# Editing a minibinder against a DUF1330 domain-containing protein

The target was a DUF1330 domain-containing protein from Parvibaculaceae.

Target sequence: MPSQITHPVEDRIARIMTAYAEHPEGSVPTKAQWDMLAGLPDTATVALINHFRFRERAVYPDGRATELNGHEAFGLYTAVSGDALTRAGGHFLMMSLPAGTLIGDDAQWDLVAIGQYQNPQGIFAIFEDPEYRDCFIHRTAALAAQRVSLCTM

Starting binder sequence: MTKKEKKAFLKMAVQIIRYANPKADILQFFSPDSKTGKITPFSGEREDAVEEIKKFKEYIKNNPDIGEDKEELEKLIDEFLEKIEKV

Backbone model:
Amino acid sequence: MPSQITHPVEDRIARIMTAYAEHPEGSVPTKAQWDMLAGLPDTATVALINHFRFRERAVYPDGRATELNGHEAFGLYTAVSGDALTRAGGHFLMMSLPAGTLIGDDAQWDLVAIGQYQNPQGIFAIFEDPEYRDCFIHRTAALAAQRVSLCTM
Amino acid sequence: MTKKEKKAFLKMAVQIIRYANPKADILQFFSPDSKTGKITPFSGEREDAVEEIKKFKEYIKNNPDIGEDKEELEKLIDEFLEKIEKV
Repeated sequence: MPSQITHPVEDRIARIMTAYAEHPEGSVPTKAQWDMLAGLPDTATVALINHFRFRERAVYPDGRATELNGHEAFGLYTAVSGDALTRAGGHFLMMSLPAGTLIGDDAQWDLVAIGQYQNPQGIFAIFEDPEYRDCFIHRTAALAAQRVSLCTM
Repeated sequence: MTKKEKKAFLKMAVQIIRYANPKADILQFFSPDSKTGKITPFSGEREDAVEEIKKFKEYIKNNPDIGEDKEELEKLIDEFLEKIEKV
């Protein structure tokens, strides 16, 4: 029989990744990205700097039909995820439609949001929140592209 | 859009206003068209943005489909308007 060694943080990451398995690569953290978060000190205040670009039309990974455009689908996500952020001990520092790209040739981002958490455990907690988990499909459906930078504060 | 979907997007639009920078010279947010109710991007200088946000509040006040969330959404808008008026 294979050896069974319990690694609580690895088990936690595995459960989260299983729960989000329907989402395409690039929509959720990879194993390595979860490991990076787990490596931060438990006392580090952290922020997620989110850059979002909406699809013209939402595309759900489960194949459901929709009349929604990308920003409408994103509204279904934020209607739930804002409260989930608060339950995880976080809050927004910024949520804004960019005026444009000042430097770089990148396509314009449609929404920038900065969420602050008291420590890295809040990010694990929000992904484990059942309401957040259930609404995340709307985020995946909404986004043509995203970049989420993890910062310590 | 269903009533639930329209309400969900309207709530996001209010959150974007709530977290906007009250000191900004140009404000950008989603705003409903008073005739159609379609929520689309708005961009404008402070005075025009304040007028648009006041119209947004009236849209919420007069929209029966919003139901029980109406008071909270109006409160969030009023809180932002107070912040921007103090600047």

No binding measurements enter this account; every structure and every effect is a computed prediction.

## p.Ile39Val

With p.Ile39Val, affinity for the target was predicted to stay about level. Ile39, in the binder's second strand, only grazed target His71, whereas Val39 formed a backbone hydrogen bond to it. Both side chains are hydrophobic and β-branched, which may explain why they were interchangeable here. The starting design remained the incumbent.

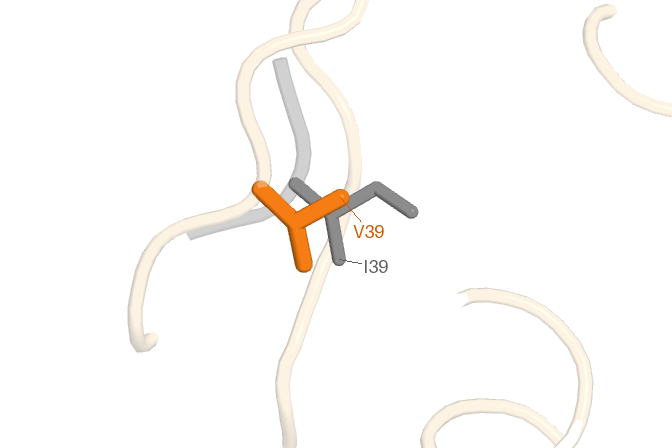
Close-up of p.Ile39Val with the old side chain gray and the new one orange; target residues, blue in the close-ups, are too distant to appear here. Throughout, dashed lines are the polar contacts of just the one model drawn; the text follows the consensus of the predictions, so the two can differ.

## p.Ala8Asn/p.Ile16Tyr/p.Ile39Asn

The binder bearing p.Ala8Asn/p.Ile16Tyr/p.Ile39Asn was predicted to engage the target far less tightly than the incumbent, and could not be placed on it reliably. In the binder's first helix, Ala8 had rested against target Leu76, and Ile16 against target Met95, Leu97 and Leu111. Polar asparagine and bulky tyrosine may have fitted these greasy surfaces poorly, but their effects could not be separated from each other or from the loss of Ile39. The edits were discarded.

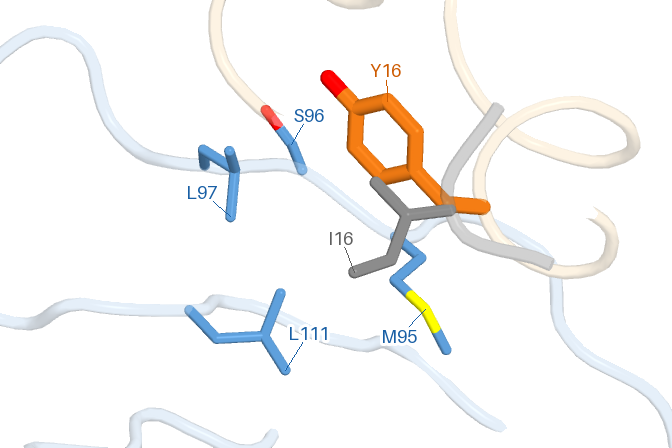
Close-up of p.Ile16Tyr with target Met95, Ser96, Leu97 and Leu111.

## p.Ala8Lys/p.Tyr19His

Predicted binding after p.Ala8Lys/p.Tyr19His was weaker, and the mutant's position was uncertain. Lysine put a long, charged side chain where a methyl group had met target Leu76. Histidine offered a smaller, more polar ring in place of binder Tyr19, which had lain against target Phe92 and Met95. Either could have weakened hydrophobic contact, and neither was kept.

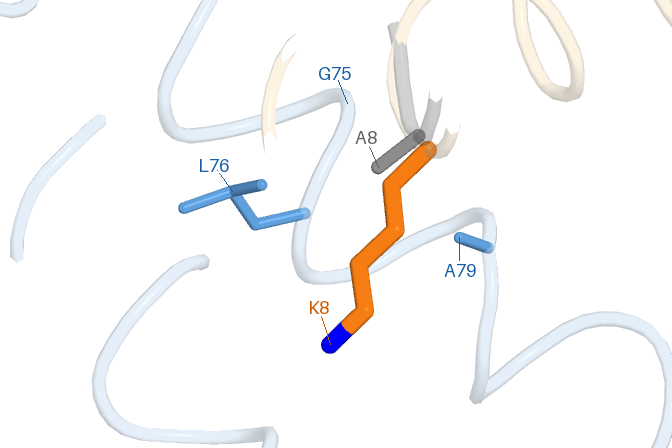
Close-up of p.Ala8Lys with target Gly75, Leu76 and Ala79.

## p.Tyr19Phe

In the case of p.Tyr19Phe, affinity was expected to change little. Phe19, in the binder's first helix, kept target Phe92 and Met95 and also reached Leu93 and Met94, while binder Ile39 gained a backbone hydrogen bond to target His71. The tyrosine hydroxyl thus seemed dispensable, although the extra contacts brought no evident benefit. The incumbent was unchanged.

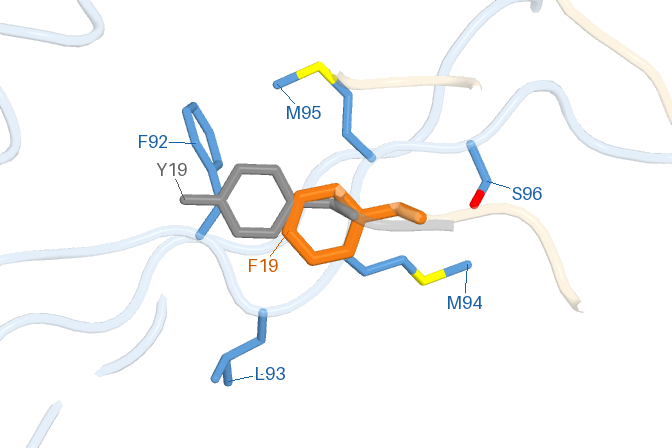
Close-up of p.Tyr19Phe with target Phe92, Leu93, Met94, Met95 and Ser96.

## p.Glu5Leu/p.Gln28Tyr/p.Pro41Glu

The mutant carrying p.Glu5Leu/p.Gln28Tyr/p.Pro41Glu was modelled as holding the target less tightly than the incumbent, with no dependable binding geometry. Binder Glu5, in the first helix, had touched target Leu68 and Leu76. Gln28, in the binder's first strand, had contacted target Ala99 and hydrogen-bonded to its backbone. Binder Pro41 had no lasting contact but may have shaped the second strand. The loss could not be assigned to one edit, and all were dropped.

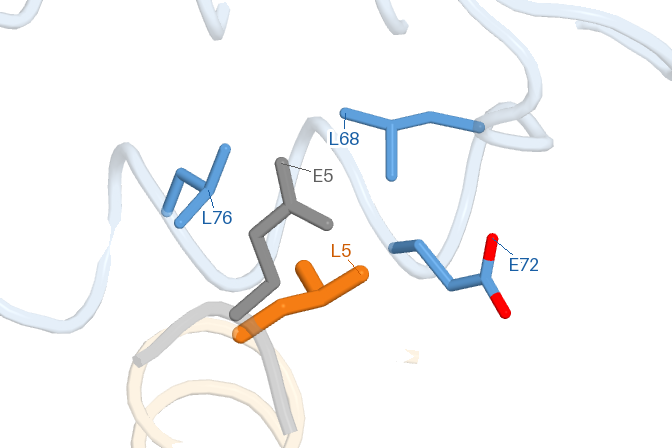
Close-up of p.Glu5Leu with target Leu68, Glu72 and Leu76.

## p.Met1Arg/p.Ile16Thr/p.Tyr19Ile

Binding after p.Met1Arg/p.Ile16Thr/p.Tyr19Ile was computed to be weaker, and no trustworthy complex emerged. Met1, at the binder's amino terminus, had lain against target Glu72, and placing arginine near that acid did not save the combination. Thr16 and Ile19 reduced the nonpolar bulk facing target Phe92, Met95, Leu97 and Leu111, a plausible but untested cause. The incumbent stood.

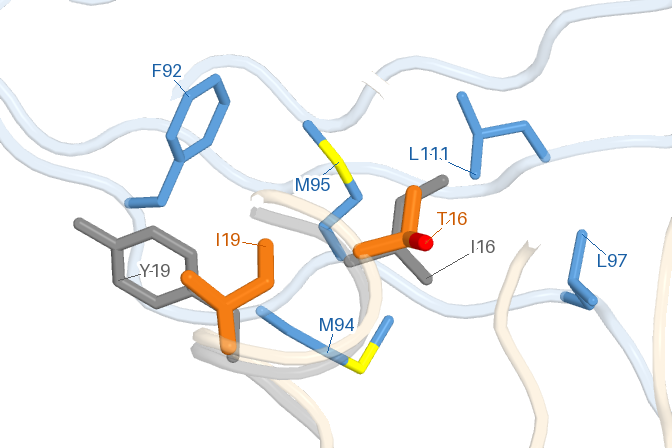
Close-up of p.Tyr19Ile and p.Ile16Thr with target Phe92, Met94, Met95, Leu97 and Leu111.

## p.Glu5Gln/p.Met12Gln

With p.Glu5Gln/p.Met12Gln, affinity was predicted to fall, and the binder's placement was again unresolved. Met12, in the binder's first helix, had sat against Phe74, Gly75 and Thr78 of a target helix. Glutamine is similar in length but ends in an amide that is costly to bury. That may have mattered, as may the charge removed from binder position 5. Both edits were set aside.

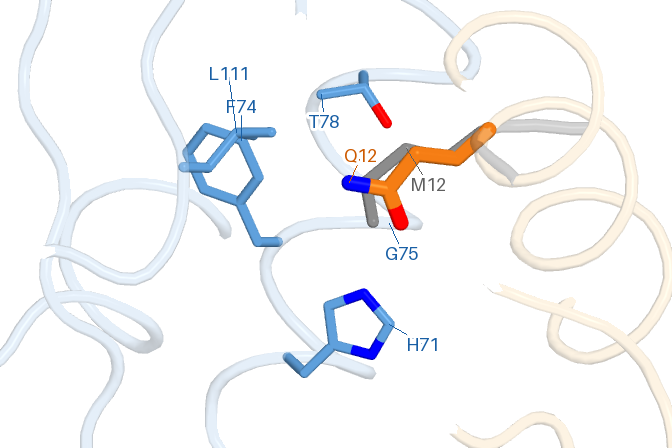
Close-up of p.Met12Gln with target His71, Phe74, Gly75, Thr78 and Leu111.

## p.Phe9Ala/p.Met12Phe/p.Lys38Arg

The binder bearing p.Phe9Ala/p.Met12Phe/p.Lys38Arg was predicted to engage the target far more tightly than the incumbent, and replaced it. Binder Phe12 kept the methionine's contacts and extended to target Phe54 and Leu111. A flat ring suits this site, since target Gly75 has no side chain to obstruct it and the surrounding residues are largely nonpolar. One helical turn away, binder Ala9 retained target Glu72 but gave up His71.

In the binder's second strand, Lys38 had made no persistent contact. Arg38 lay against target Glu72, formed a salt bridge with it and hydrogen-bonded to the backbone of target Glu67. Binder Phe30 also gained target Phe54, while binder Ile16 lost target Leu97. This mutant alone could not apportion the gain among its edits.

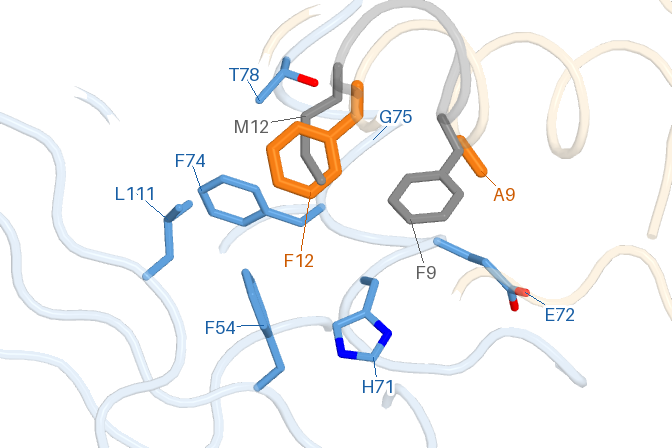
Close-up of p.Met12Phe and p.Phe9Ala with target Phe54, His71, Glu72, Phe74, Gly75, Thr78 and Leu111.

## p.Glu5Lys

Modelled binding after p.Glu5Lys was weaker. Binder Lys5 still touched target Leu76 but no longer Leu68, and binder Phe12 lost target Phe54. The charge reversal may have shifted the first helix slightly, although the glutamate had shown no salt bridge that would explain a need for negative charge. Glu5 was retained.

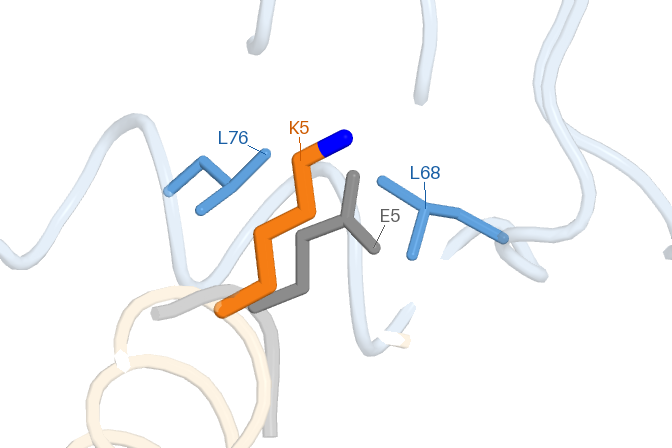
Close-up of p.Glu5Lys with target Leu68 and Leu76.

## p.Phe30Pro

On introducing p.Phe30Pro, affinity was expected to rise. Phe30, in the binder's first strand, had contacted target Phe54, His71 and Leu97; proline kept only His71 and Leu97. Meanwhile, binder Phe12 gained target His71 and binder Ile16 recovered target Leu97, though binder Arg38 lost its close packing with target Glu72. The compact, rigid proline may have let the first helix settle more closely. This mutant became the incumbent.

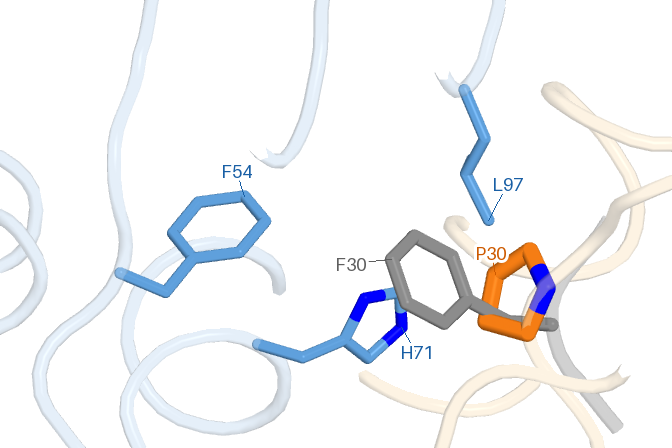
Close-up of p.Phe30Pro with target Phe54, His71 and Leu97.

## p.Ile39Leu

The p.Ile39Leu mutant was predicted to grip the target less tightly than the incumbent. By this stage, binder Ile39 nestled against target His71 and Glu72 and made backbone hydrogen bonds with Asn69 and Glu72. Leu39 merely brushed His71, and binder Tyr19 lost target Met94. Given the earlier tolerance of valine, β-branching may have helped hold the strand in a shape suited to these bonds. The edit was rejected.

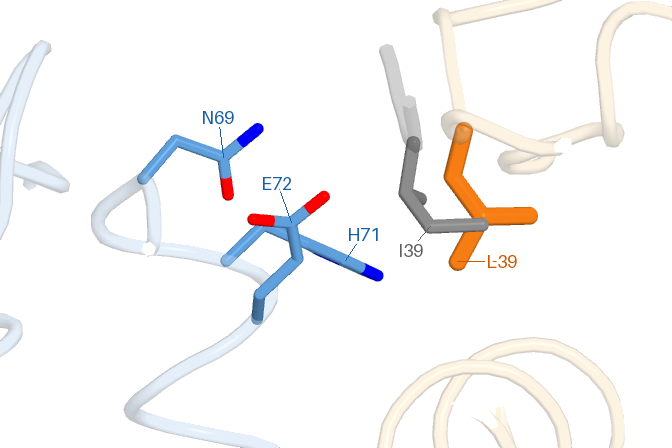
Close-up of p.Ile39Leu with target Asn69, His71 and Glu72.

## p.Gln28Arg/p.Ile39Thr

Binding after p.Gln28Arg/p.Ile39Thr was predicted to be weaker. Binder Gln28 had touched target Leu97 and hydrogen-bonded to the backbone of Pro98 and Ala99; arginine lay along Leu97 and Ala99 without those bonds. Binder Thr39 traded the isoleucine's contacts for a hydrogen bond to target His71. Binder Ala9 also lost target Glu72, and binder Tyr19 lost target Met94. If position 39 was responsible, branching was insufficient without hydrophobicity, but the arginine could also have contributed. Neither edit was carried forward.

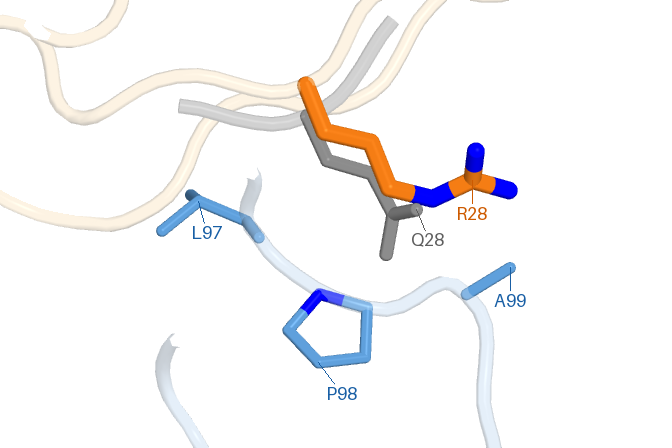
Close-up of p.Gln28Arg with target Leu97, Pro98 and Ala99.

## p.Phe12Pro/p.Gln15Lys

With p.Phe12Pro/p.Gln15Lys, affinity was predicted to drop sharply, and no credible bound arrangement was found. Proline removed the binder's central aromatic ring and, lacking a backbone amide hydrogen, probably disrupted the first helix. Lysine added a charge where binder Gln15 had met the nonpolar target Met95. The proline was the likelier cause, though it was not tested alone. The incumbent was kept.

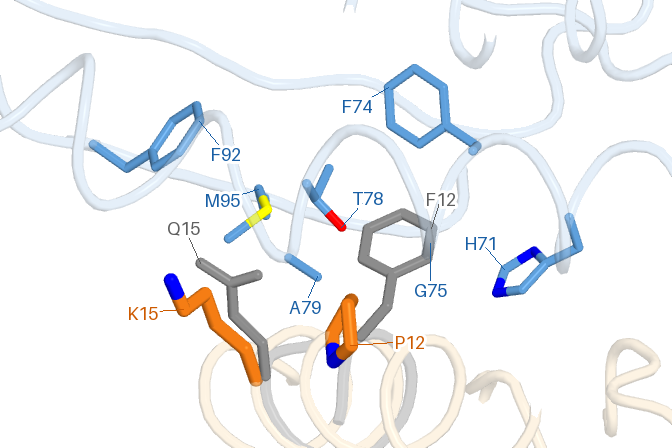
Close-up of p.Phe12Pro and p.Gln15Lys with target His71, Phe74, Gly75, Thr78, Ala79, Phe92 and Met95.

## p.Gln28Met/p.Glu47Lys

The binder bearing p.Gln28Met/p.Glu47Lys was modelled as engaging the target about as tightly as the incumbent. Binder Met28 lay along target Leu97, Pro98 and Ala99, so nonpolar contact may have offset the glutamine's lost hydrogen bonds. Position 47, in the binder's second helix, made no sustained target contact with either charge. The edits were not adopted.

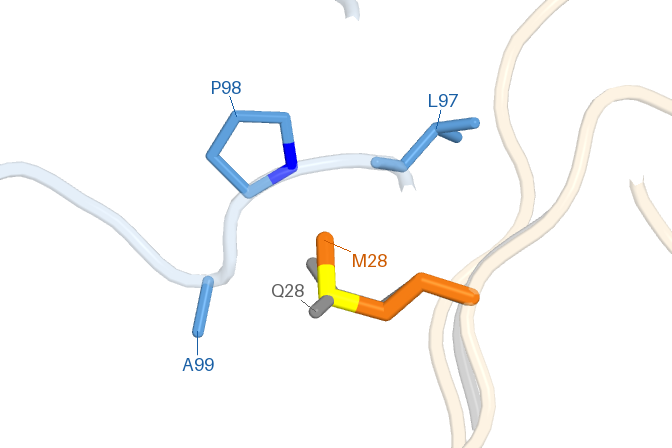
Close-up of p.Gln28Met with target Leu97, Pro98 and Ala99.

## p.Phe12Met

Computed binding after p.Phe12Met was weaker. The restored binder methionine touched target Phe74, Gly75 and Thr78 but lost Phe54, His71 and Leu111. This reversion isolated the value of the ring, which apparently filled the site more completely than a flexible chain, and suggested that Phe12 supplied part of the earlier combined gain. Phe12 stayed.

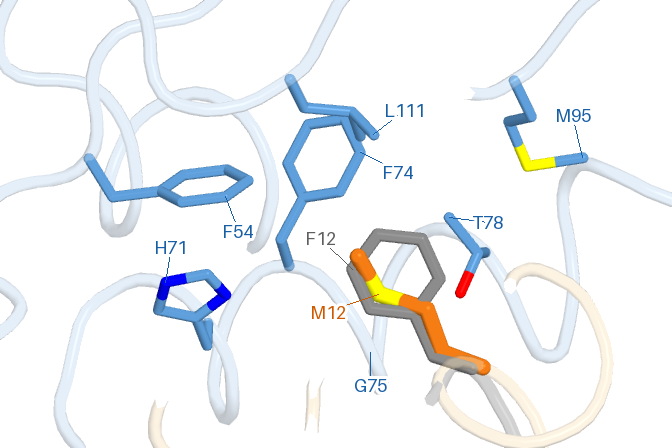
Close-up of p.Phe12Met with target Phe54, His71, Phe74, Gly75, Thr78, Met95 and Leu111.

## p.Tyr19Phe/p.Lys23Glu

In the case of p.Tyr19Phe/p.Lys23Glu, affinity was expected to increase, and the mutant became the incumbent. Binder Phe19 added target Leu93 to the Phe92, Met94 and Met95 contacts of the tyrosine, while binder Ile16 lost target Met95 and Leu97. Position 23, in a binder loop, had no stable target contact before or after. Because p.Tyr19Phe alone had been neutral in the starting design, the gain could have come from the charge reversal, the changed background or both. The contacts did not settle this.

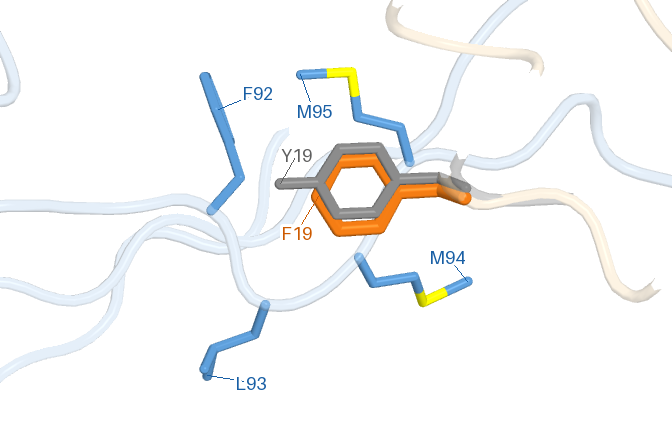
Close-up of p.Tyr19Phe with target Phe92, Leu93, Met94 and Met95.

## The resulting design

The best design overall carried p.Phe9Ala/p.Met12Phe/p.Tyr19Phe/p.Lys23Glu/p.Phe30Pro/p.Lys38Arg. It was predicted to bind far more strongly than the starting design, through a confidently modelled interface.

Final binder sequence: MTKKEKKAALKFAVQIIRFANPEADILQFPSPDSKTGRITPFSGEREDAVEEIKKFKEYIKNNPDIGEDKEELEKLIDEFLEKIEKV

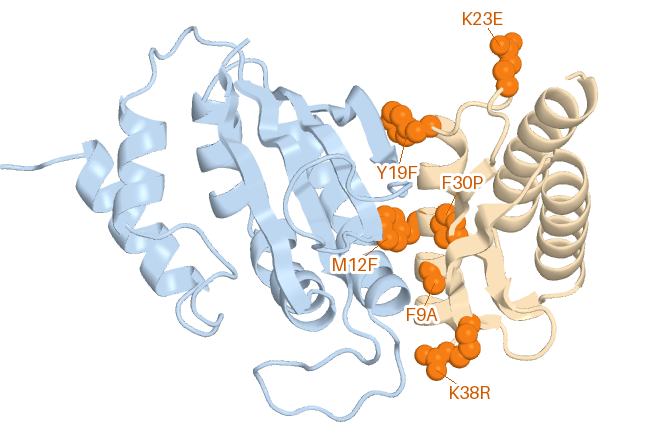
The whole final complex, with the target pale blue, the binder pale orange and side chains that differ from the start shown as orange spheres.

## What the target wants from a binder

The predictions favored a binder helix presenting a largely hydrophobic face. Its centre was Phe12, whose ring outperformed methionine against target Phe54, His71, Phe74, Gly75, Thr78 and Leu111. An aromatic residue at binder position 19 covered the target strand from Phe92 to Met95, with Ile16 against target Leu111. Small alanines at binder positions 8 and 9 sat close to the target helix, and Glu5 was preferred to lysine beside target Leu68 and Leu76.

On the binder's strands, the predictions favored proline over phenylalanine at position 30, and a β-branched hydrophobic residue at 39, with backbone hydrogen bonds to target Asn69 and Glu72. Arg38 paired with target Glu72, although its contribution was never isolated. Glutamine or methionine appeared acceptable at position 28.

The clearest changes to avoid were lysine at binder position 5, methionine at 12 and leucine at 39, each of which lowered predicted affinity on its own. Proline at 12 and more polar residues at 8, 12, 16, 19 or 39 also appeared unfavorable, but that evidence came only from combined edits.